Side-chain swaps in a minibinder against a C2 domain-containing protein

The target was a C2 domain-containing protein from Pentapetalae: MAYELEVTLSSAKDLKNINWRYGPIRPYIVVWIDPNHKVTSRVDDEGDTSPEWNQSLIVPLVHPIEEATLFIDVVHYSSPDEDTKPLIGSAKVDLCDIVDDVGIGARVTRSLKLKRPSGRPHGKLELEIMVRDHRYRGPEPYPTPQHVEYNAPPYPYGQPAPYGEKEERVRRNGDGVGNRCSSRGGGWYSIS

The starting binder, the first parent sequence, was: SYIIELKRTLKKLYKNFRKARAAGDATLAARLSAIIKVLTPQYEKLEKYFGDEVEAEDDAENQ

Predicted structure:
């Protein structure tokens, strides 16, 4: 049966300001189970080292639940003039722990310690996780950008995709609204 | 240690530099920029060898 993961990103606290030369950090979140299907949050421009997103993301679950790990990166959205390594911290969650705790279809809150690239603990991330059956779908999630790259090519530098997820202006053109190939709604024959 | 004190000094210099630029105080910004240009390479050389010490001190300062 096909499952998916709903991740609700609440906030973080005590993040390291890796951008201390230039100013406050502008954090956003990248989450994935399959590294070819990463999903990004919006950028928090207001909280510096204690950001809030209050945003839900849908992460495809293409592996058996028993073997799946949710990976989470907290990333600084760099300006073109900043010479800052953008990774602030990382965490991971084994999905079997979620299912063992509350089962499929229930929400659980987690407070995750973040690790710096050095391996040192620094900061915490508050989120909610639910593994759910794809057959109990709400509206189809907006497509994620094709790839999240921390060192993008000559495009506008340092722009993560969180604002891009609302850039479905093309499908708003009334091209049968299904230009995202998506009027088949739950008609994906969900296969795991 | 010297690298921790140097980083603290640089943090203050960078913060004050940004404030001076935002305030349009070009004279102060230029003076601060000149000091930063001398100290930042010294810090970067030391960070290659003592970066773990700096990271540990950052953890202590972020209460």
């Amino acid at each position: 049966m096909a499952y998916e993961l709903e991740v609700t990103l609440s906030s973080a606290k005590d993040l390291k300001n890796i951008n201390w030369r230039y100013g406050p950090i502008r954090p956003y979140i990248v989450v994935w189970i399959d590294p070819n299907h990463k999903v990004t949050s919006r950028v928090d421009d207001e909280g510096d080292t204690s950001p809030e997103w209050n945003q839900s993301l849908i992460v495809p679950l293409v592996h058996p639940i028993e073997e799946a790990t949710l990976f989470i990166d907290v990333v600084h959205y760099s300006s073109p003039d900043e010479d800052t390594k953008p990774l602030i911290g990382s965490a991971k969650v084994d999905l079997c722990d979620i299912v063992d705790d509350v089962g499929i279809g229930a929400r659980v809150t987690r407070s995750l310690k973040l690790k710096r690239p050095s391996g040192r603990p620094h900061g915490k991330l508050e989120l909610e996780i639910m593994v759910r059956d794809h057959r109990y779908r709400g509206p189809e999630p907006y497509p994620t950008p094709q790839h999240v790259e921390y060192n993008a090519p000559p495009y506008p530098y340092g722009q993560p995709a969180p604002y891009g997820e609302k850039e479905e202006r093309v499908r708003r053109n009334g091209d049968g609204v299904g230009n995202r190939c998506s009027s088949r709604g739950g008609g994906w024959y969900s296969i795991s | 240690s010297y690298i921790i004190e140097l980083k603290r000094t640089l943090k203050k210099l960078y913060k004050n530099f940004r404030k001076a630029r935002a305030a349009g105080d070009a004279t102060l910004a230029a003076r601060l920029s000149a000091i930063i240009k001398v100290l930042t390479p010294q810090y970067e050389k030391l960070e290659k060898y003592f970066g773990d010490e700096v990271e540990a001190e950052d953890d202590a300062e972020n209460q």

All structures and binding effects here were computed, and would take experiments to confirm.

The first mutant was p.Arg18Met/p.Glu55Ser. Binder Arg18 had hydrogen-bonded to the backbone of target Trp20 and Arg21, while binder Glu55 had formed salt bridges with target Lys16 and Arg116 and a hydrogen bond with Ser118. Predicted binding with these swaps worsened sharply. No reliable pose emerged, plausibly because polar anchors on both binder helices were removed together.

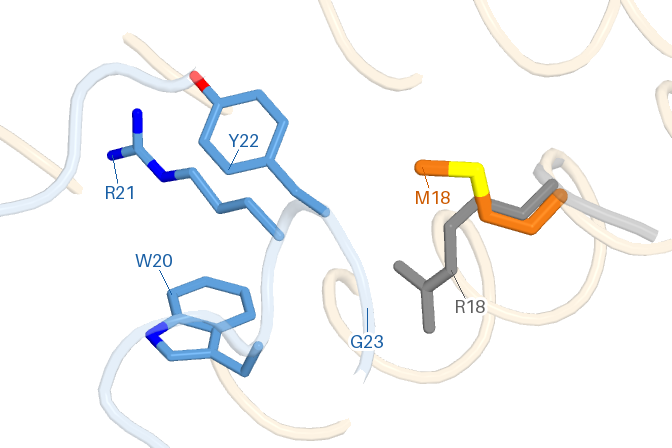
The p.Arg18Met swap overlaid on the parent pose beside target Trp20 to Gly23, with the old side chain gray, the new one orange and target residues blue. Only one of the repeated predictions is pictured each time, with dashes for its possible hydrogen bonds; a bond that most other predictions lack is treated as absent in the text.

In p.Arg18Ile/p.Asn62His, binder Arg18 was replaced along with Asn62, which had hydrogen-bonded to target His122. The pair yielded a binder expected to grip less firmly than the parent sequence. Its placement was uncertain. An isoleucine side chain cannot donate arginine's hydrogen bonds, which may have contributed.

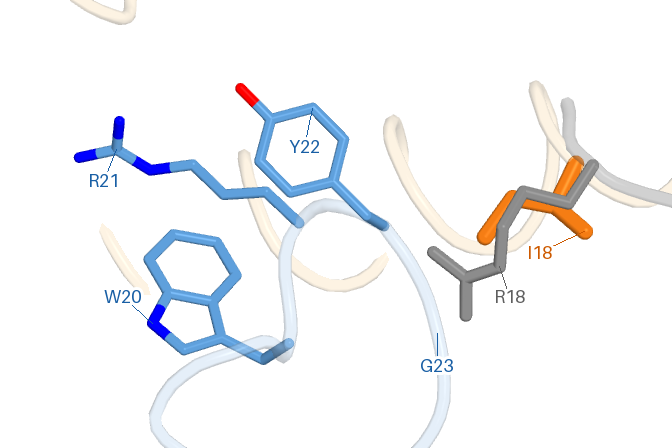
The p.Arg18Ile swap with target Trp20, Arg21, Tyr22 and Gly23.

The mutant p.Glu55Lys/p.Asp58Leu replaced two binder acids that had paired with target Lys16. It was modelled as a weaker binder than the parent sequence. No dependable contacts could be assigned, but removing negative charge and adding a lysine probably suited this basic patch poorly.

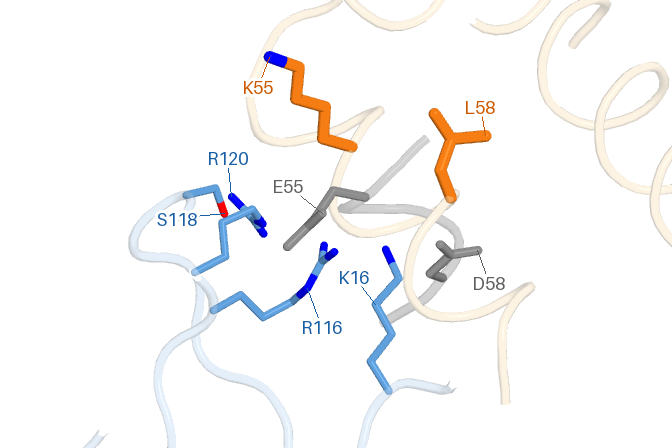
The p.Glu55Lys/p.Asp58Leu swaps with target Lys16, Arg116, Ser118 and Arg120.

The swaps p.Gln42Glu/p.Glu57Asp altered second-helix binder residues with no lasting target contact. According to the prediction, this mutant bound about as well as the parent sequence, which was kept. Neither new residue engaged the target, likely explaining the tolerance.

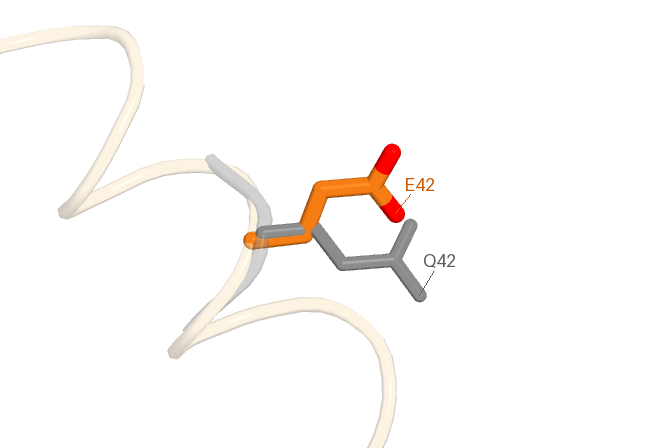
The p.Gln42Glu swap, with no target residue near enough to draw.

In p.Leu10Ala/p.Arg18Met, both swaps fell on the binder's first helix, where Leu10 had rested against target Trp20 and Arg18 had held that loop's backbone. For the complex, this was computed to be a strongly affinity-reducing change. The binder could not be placed reliably, perhaps because it had given up both nonpolar surface and hydrogen bonds at one loop.

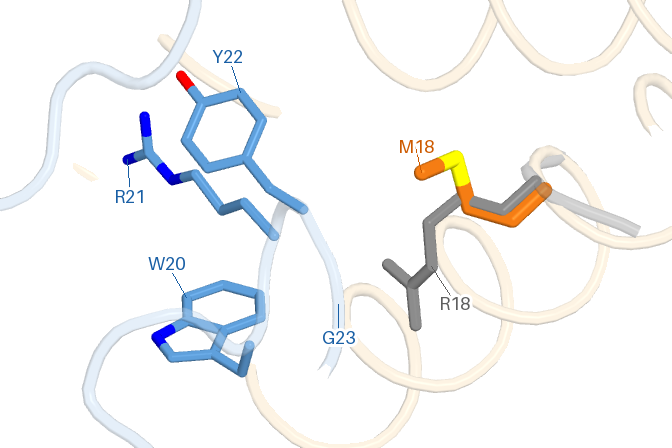
The p.Arg18Met swap superimposed on the parent pose, with target Trp20 to Gly23.

Next came p.Lys7Arg/p.Leu10Ile, at two binder residues that had lain against target Trp20, with Lys7 also near the like-charged target Lys16. Modelled binding worsened greatly, and the pose was unresolved. Both swaps were conservative, but isoleucine branches closer to the backbone than leucine and may have fitted the tryptophan poorly.

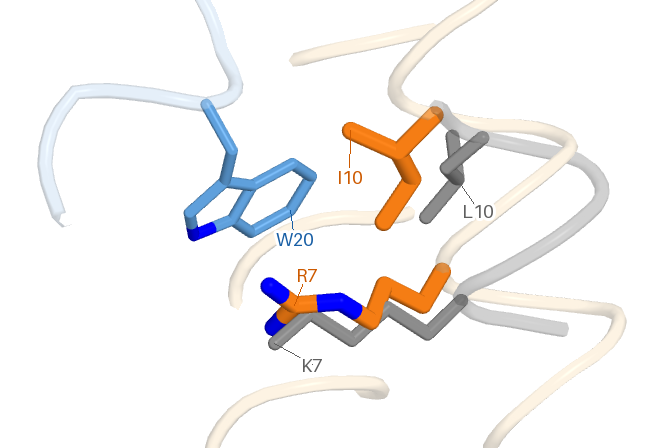
The p.Lys7Arg/p.Leu10Ile swaps with target Trp20.

The mutant p.Glu55Ala/p.Asp59Met changed binder Glu55 together with Asp59, which had paired with target Arg120 and hydrogen-bonded to His122. It yielded a binder predicted to hold the target less firmly than the parent sequence. No trustworthy arrangement was found, and the loss of two acids facing basic residues was a likely cause.

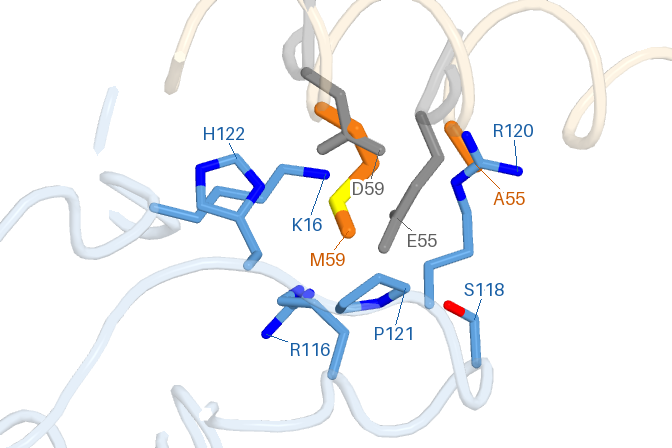
The p.Glu55Ala/p.Asp59Met swaps laid onto the parent pose, with target residues including Lys16, Arg116, Arg120 and His122.

In p.Glu44Ala/p.Glu55Val, binder Glu55 was swapped alongside Glu44, a salt-bridge partner of target Arg21. This mutant was computed to be a far weaker binder than the parent sequence. Its contacts remained uncertain. Neither replacement can form a salt bridge, and valine is a poor helix former, so charge and helix stability could both have suffered.

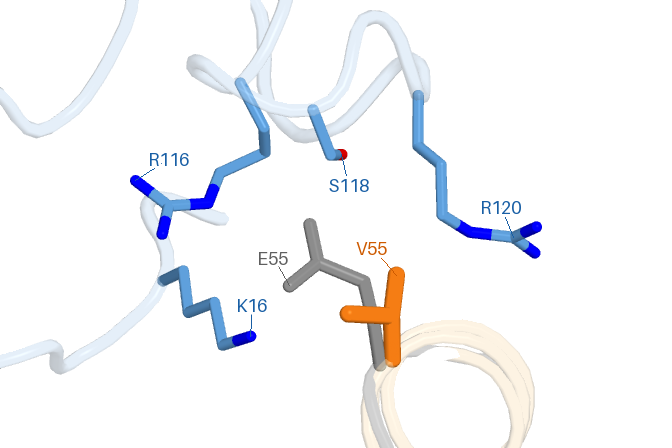
The p.Glu55Val swap on the parent pose, with target Lys16, Arg116, Ser118 and Arg120.

The swaps p.Leu10Gly/p.Asp59Glu removed the binder side chain next to target Trp20 and lengthened the acid paired with target Arg120. According to the prediction, the mutant bound much worse than the parent sequence. It had no well-defined pose. Glycine offers almost no packing surface and loosens helices, although the longer acid may also have been misplaced.

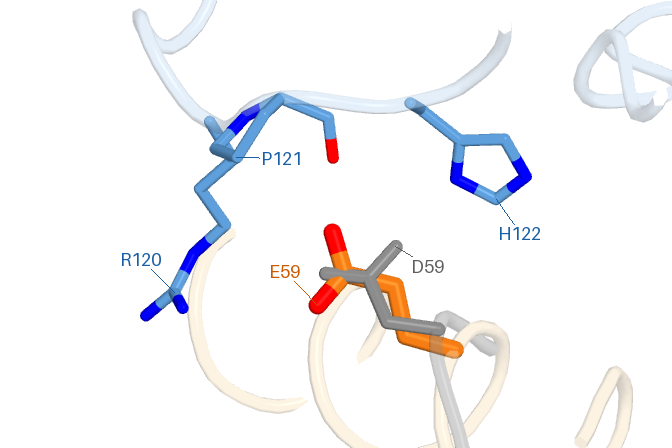
The p.Asp59Glu swap with target Arg120, Pro121 and His122.

The mutant p.Thr40Asp/p.Tyr43Phe changed binder Thr40, which had only grazed target Arg21, and binder Tyr43, which had leaned on target Trp20. In the modelled complex, this was an affinity-enhancing change, and the mutant became the parent sequence. Asp40 formed a salt bridge with target Arg21 and Phe43 kept the tryptophan contact, while binder Arg18 stopped touching target Gly23. The added charge pair was a plausible reason, though neither swap was tested alone.

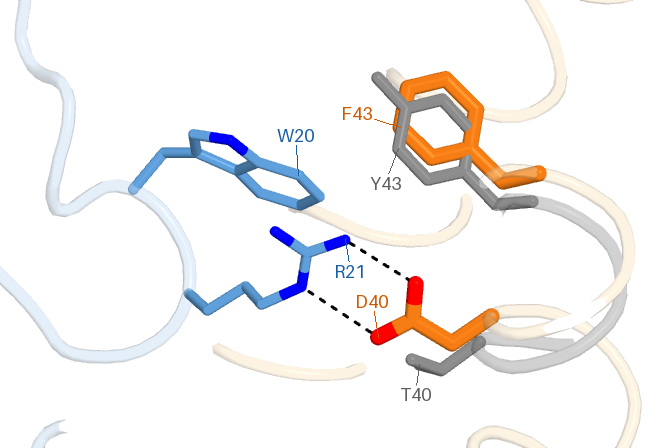
The p.Thr40Asp/p.Tyr43Phe swaps with target Trp20 and Arg21.

On that background, p.Lys15Arg/p.Lys45Arg replaced two binder lysines that had no persistent target partner. Predicted binding held about level, and the swaps were not kept. The arginines preserved the charge and found no partner either, so the interface probably changed little.

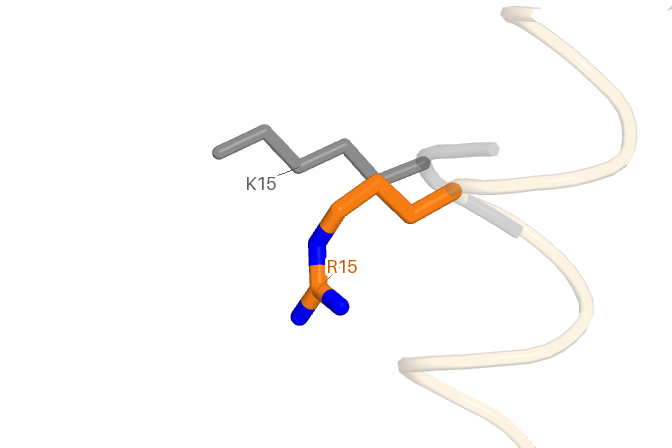
The p.Lys15Arg swap, with no target residue within drawing range.

In p.Asp40Tyr/p.Asp52Trp, aromatic rings replaced binder Asp40, paired with target Arg21, and binder Asp52, which had merely brushed target Arg120. The resulting binder was expected to grip about as firmly as the parent sequence, which stayed. The pose shifted, Tyr40 settled against target Arg21 and Gly164, and Trp52 made no lasting contact. Binder Glu44 also lost its bridge to target Arg21, so new packing may have offset the lost charge pairs.

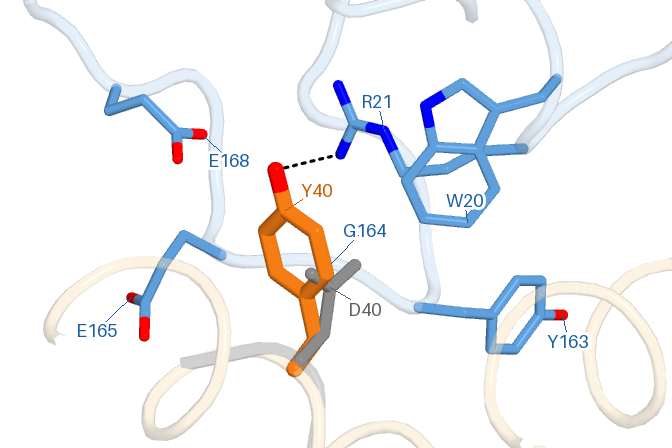
The p.Asp40Tyr swap, with the parent binder laid onto the new pose, near target Trp20, Arg21, Tyr163 and Gly164.

The mutant p.Lys7Arg/p.Glu47Leu changed binder Lys7, beside target Trp20 and Lys16, and binder Glu47, which had no stable contact. It was predicted to be a far stronger binder than the parent sequence and took its place. Arg7 remained near target Lys16 but no longer lay against Trp20, and Leu47 had no steady partner. Elsewhere, binder Glu55 gained a backbone hydrogen bond and Asp59 a salt bridge, both with target Arg116, while they lost their respective links to target Lys16 and His122. Contacts at the swapped positions did not explain the gain. Since Arg7 was tolerated here, Ile10 became the likelier culprit in p.Lys7Arg/p.Leu10Ile, although the backgrounds differed.

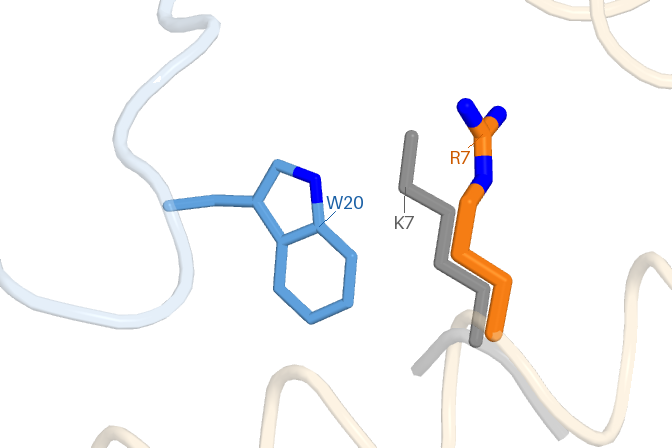
The p.Lys7Arg swap with target Trp20.

The swaps p.Tyr14Gln/p.Asn62His replaced binder Tyr14, which had pressed against target Trp20 and Arg21, and binder Asn62, which by then had a hydrogen bond to the backbone of target Pro121 and touched His122. According to the prediction, this mutant bound far worse than the parent sequence. No convincing pose was obtained. Losing the aromatic ring may have mattered, but His62 had also appeared in an earlier unfavorable pair.

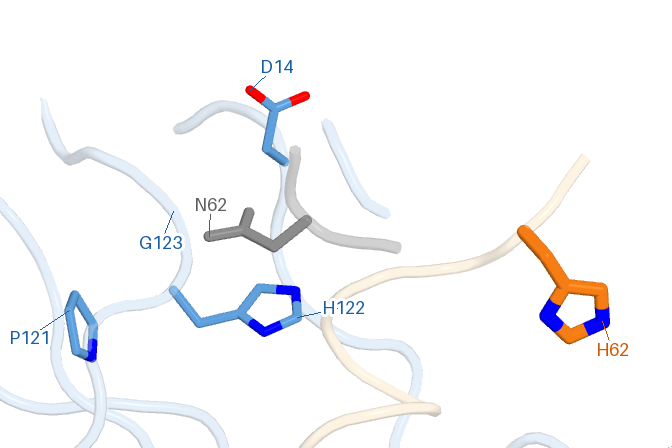
The p.Asn62His swap overlaid on the parent pose, with target Asp14, Pro121, His122 and Gly123.

In p.Lys11Met/p.Ala56Leu, binder Lys11 had lain along target Trp20 and binder Ala56 had scarcely reached target Arg120. For the complex, this was computed to be a strongly affinity-reducing change. Met11 still touched the tryptophan and Leu56 pressed on target Arg120, but binder Asp59 lost its bridges to target Arg116 and Arg120, and binder Glu55 its backbone hydrogen bond with Arg116. The bulkier leucine may have disturbed this charged network.

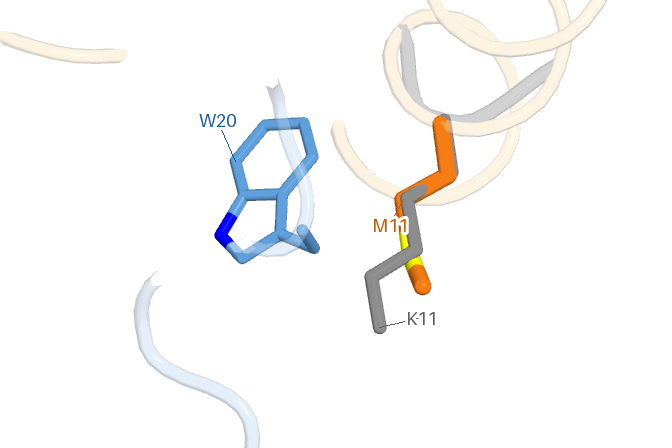
The p.Lys11Met swap beside target Trp20, with the parent binder laid onto the new pose.

The best design overall carried p.Lys7Arg/p.Thr40Asp/p.Tyr43Phe/p.Glu47Leu. It had a confidently modelled interface and was predicted to bind far better than the start. Its sequence was: SYIIELRRTLKKLYKNFRKARAAGDATLAARLSAIIKVLDPQFEKLLKYFGDEVEAEDDAENQ

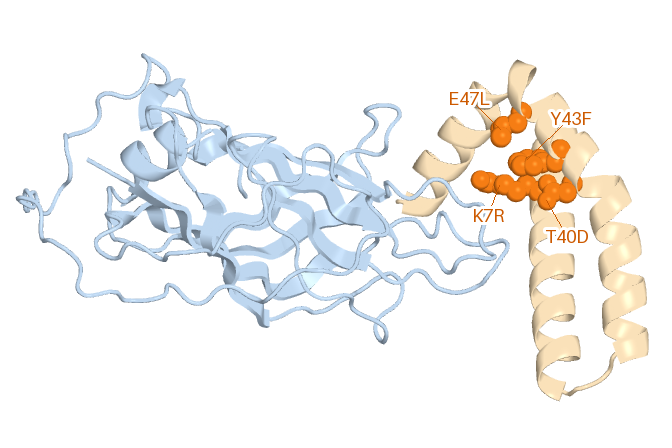
The whole final complex, with the target pale blue, the binder pale orange and side chains differing from the start as orange spheres.

The predictions favored a binder that engaged two patches of target loops. Around target Trp20 and Arg21, they favored packing from binder Leu10, Lys11 and aromatic Tyr14, with Arg18 hydrogen-bonding to the loop backbone. Acids at binder positions 40 and 44 suited target Arg21, although a mutant with Tyr40 did about as well. At the basic patch of target Lys16, Arg116 and Arg120, they favored acids at binder positions 55, 58 and 59, a small residue at 56, and Asn62 beside target Pro121 and His122. Binder Asp40 with Phe43, and Arg7 with Leu47, were supported only as pairs.

The predictions disfavored mutants that reshaped binder Leu10, replaced Tyr14, Arg18 or Asn62, stripped acids from the face opposite the basic patch, or added bulk at 56, though every such swap came with a second one. Conservative swaps away from the interface made little predicted difference.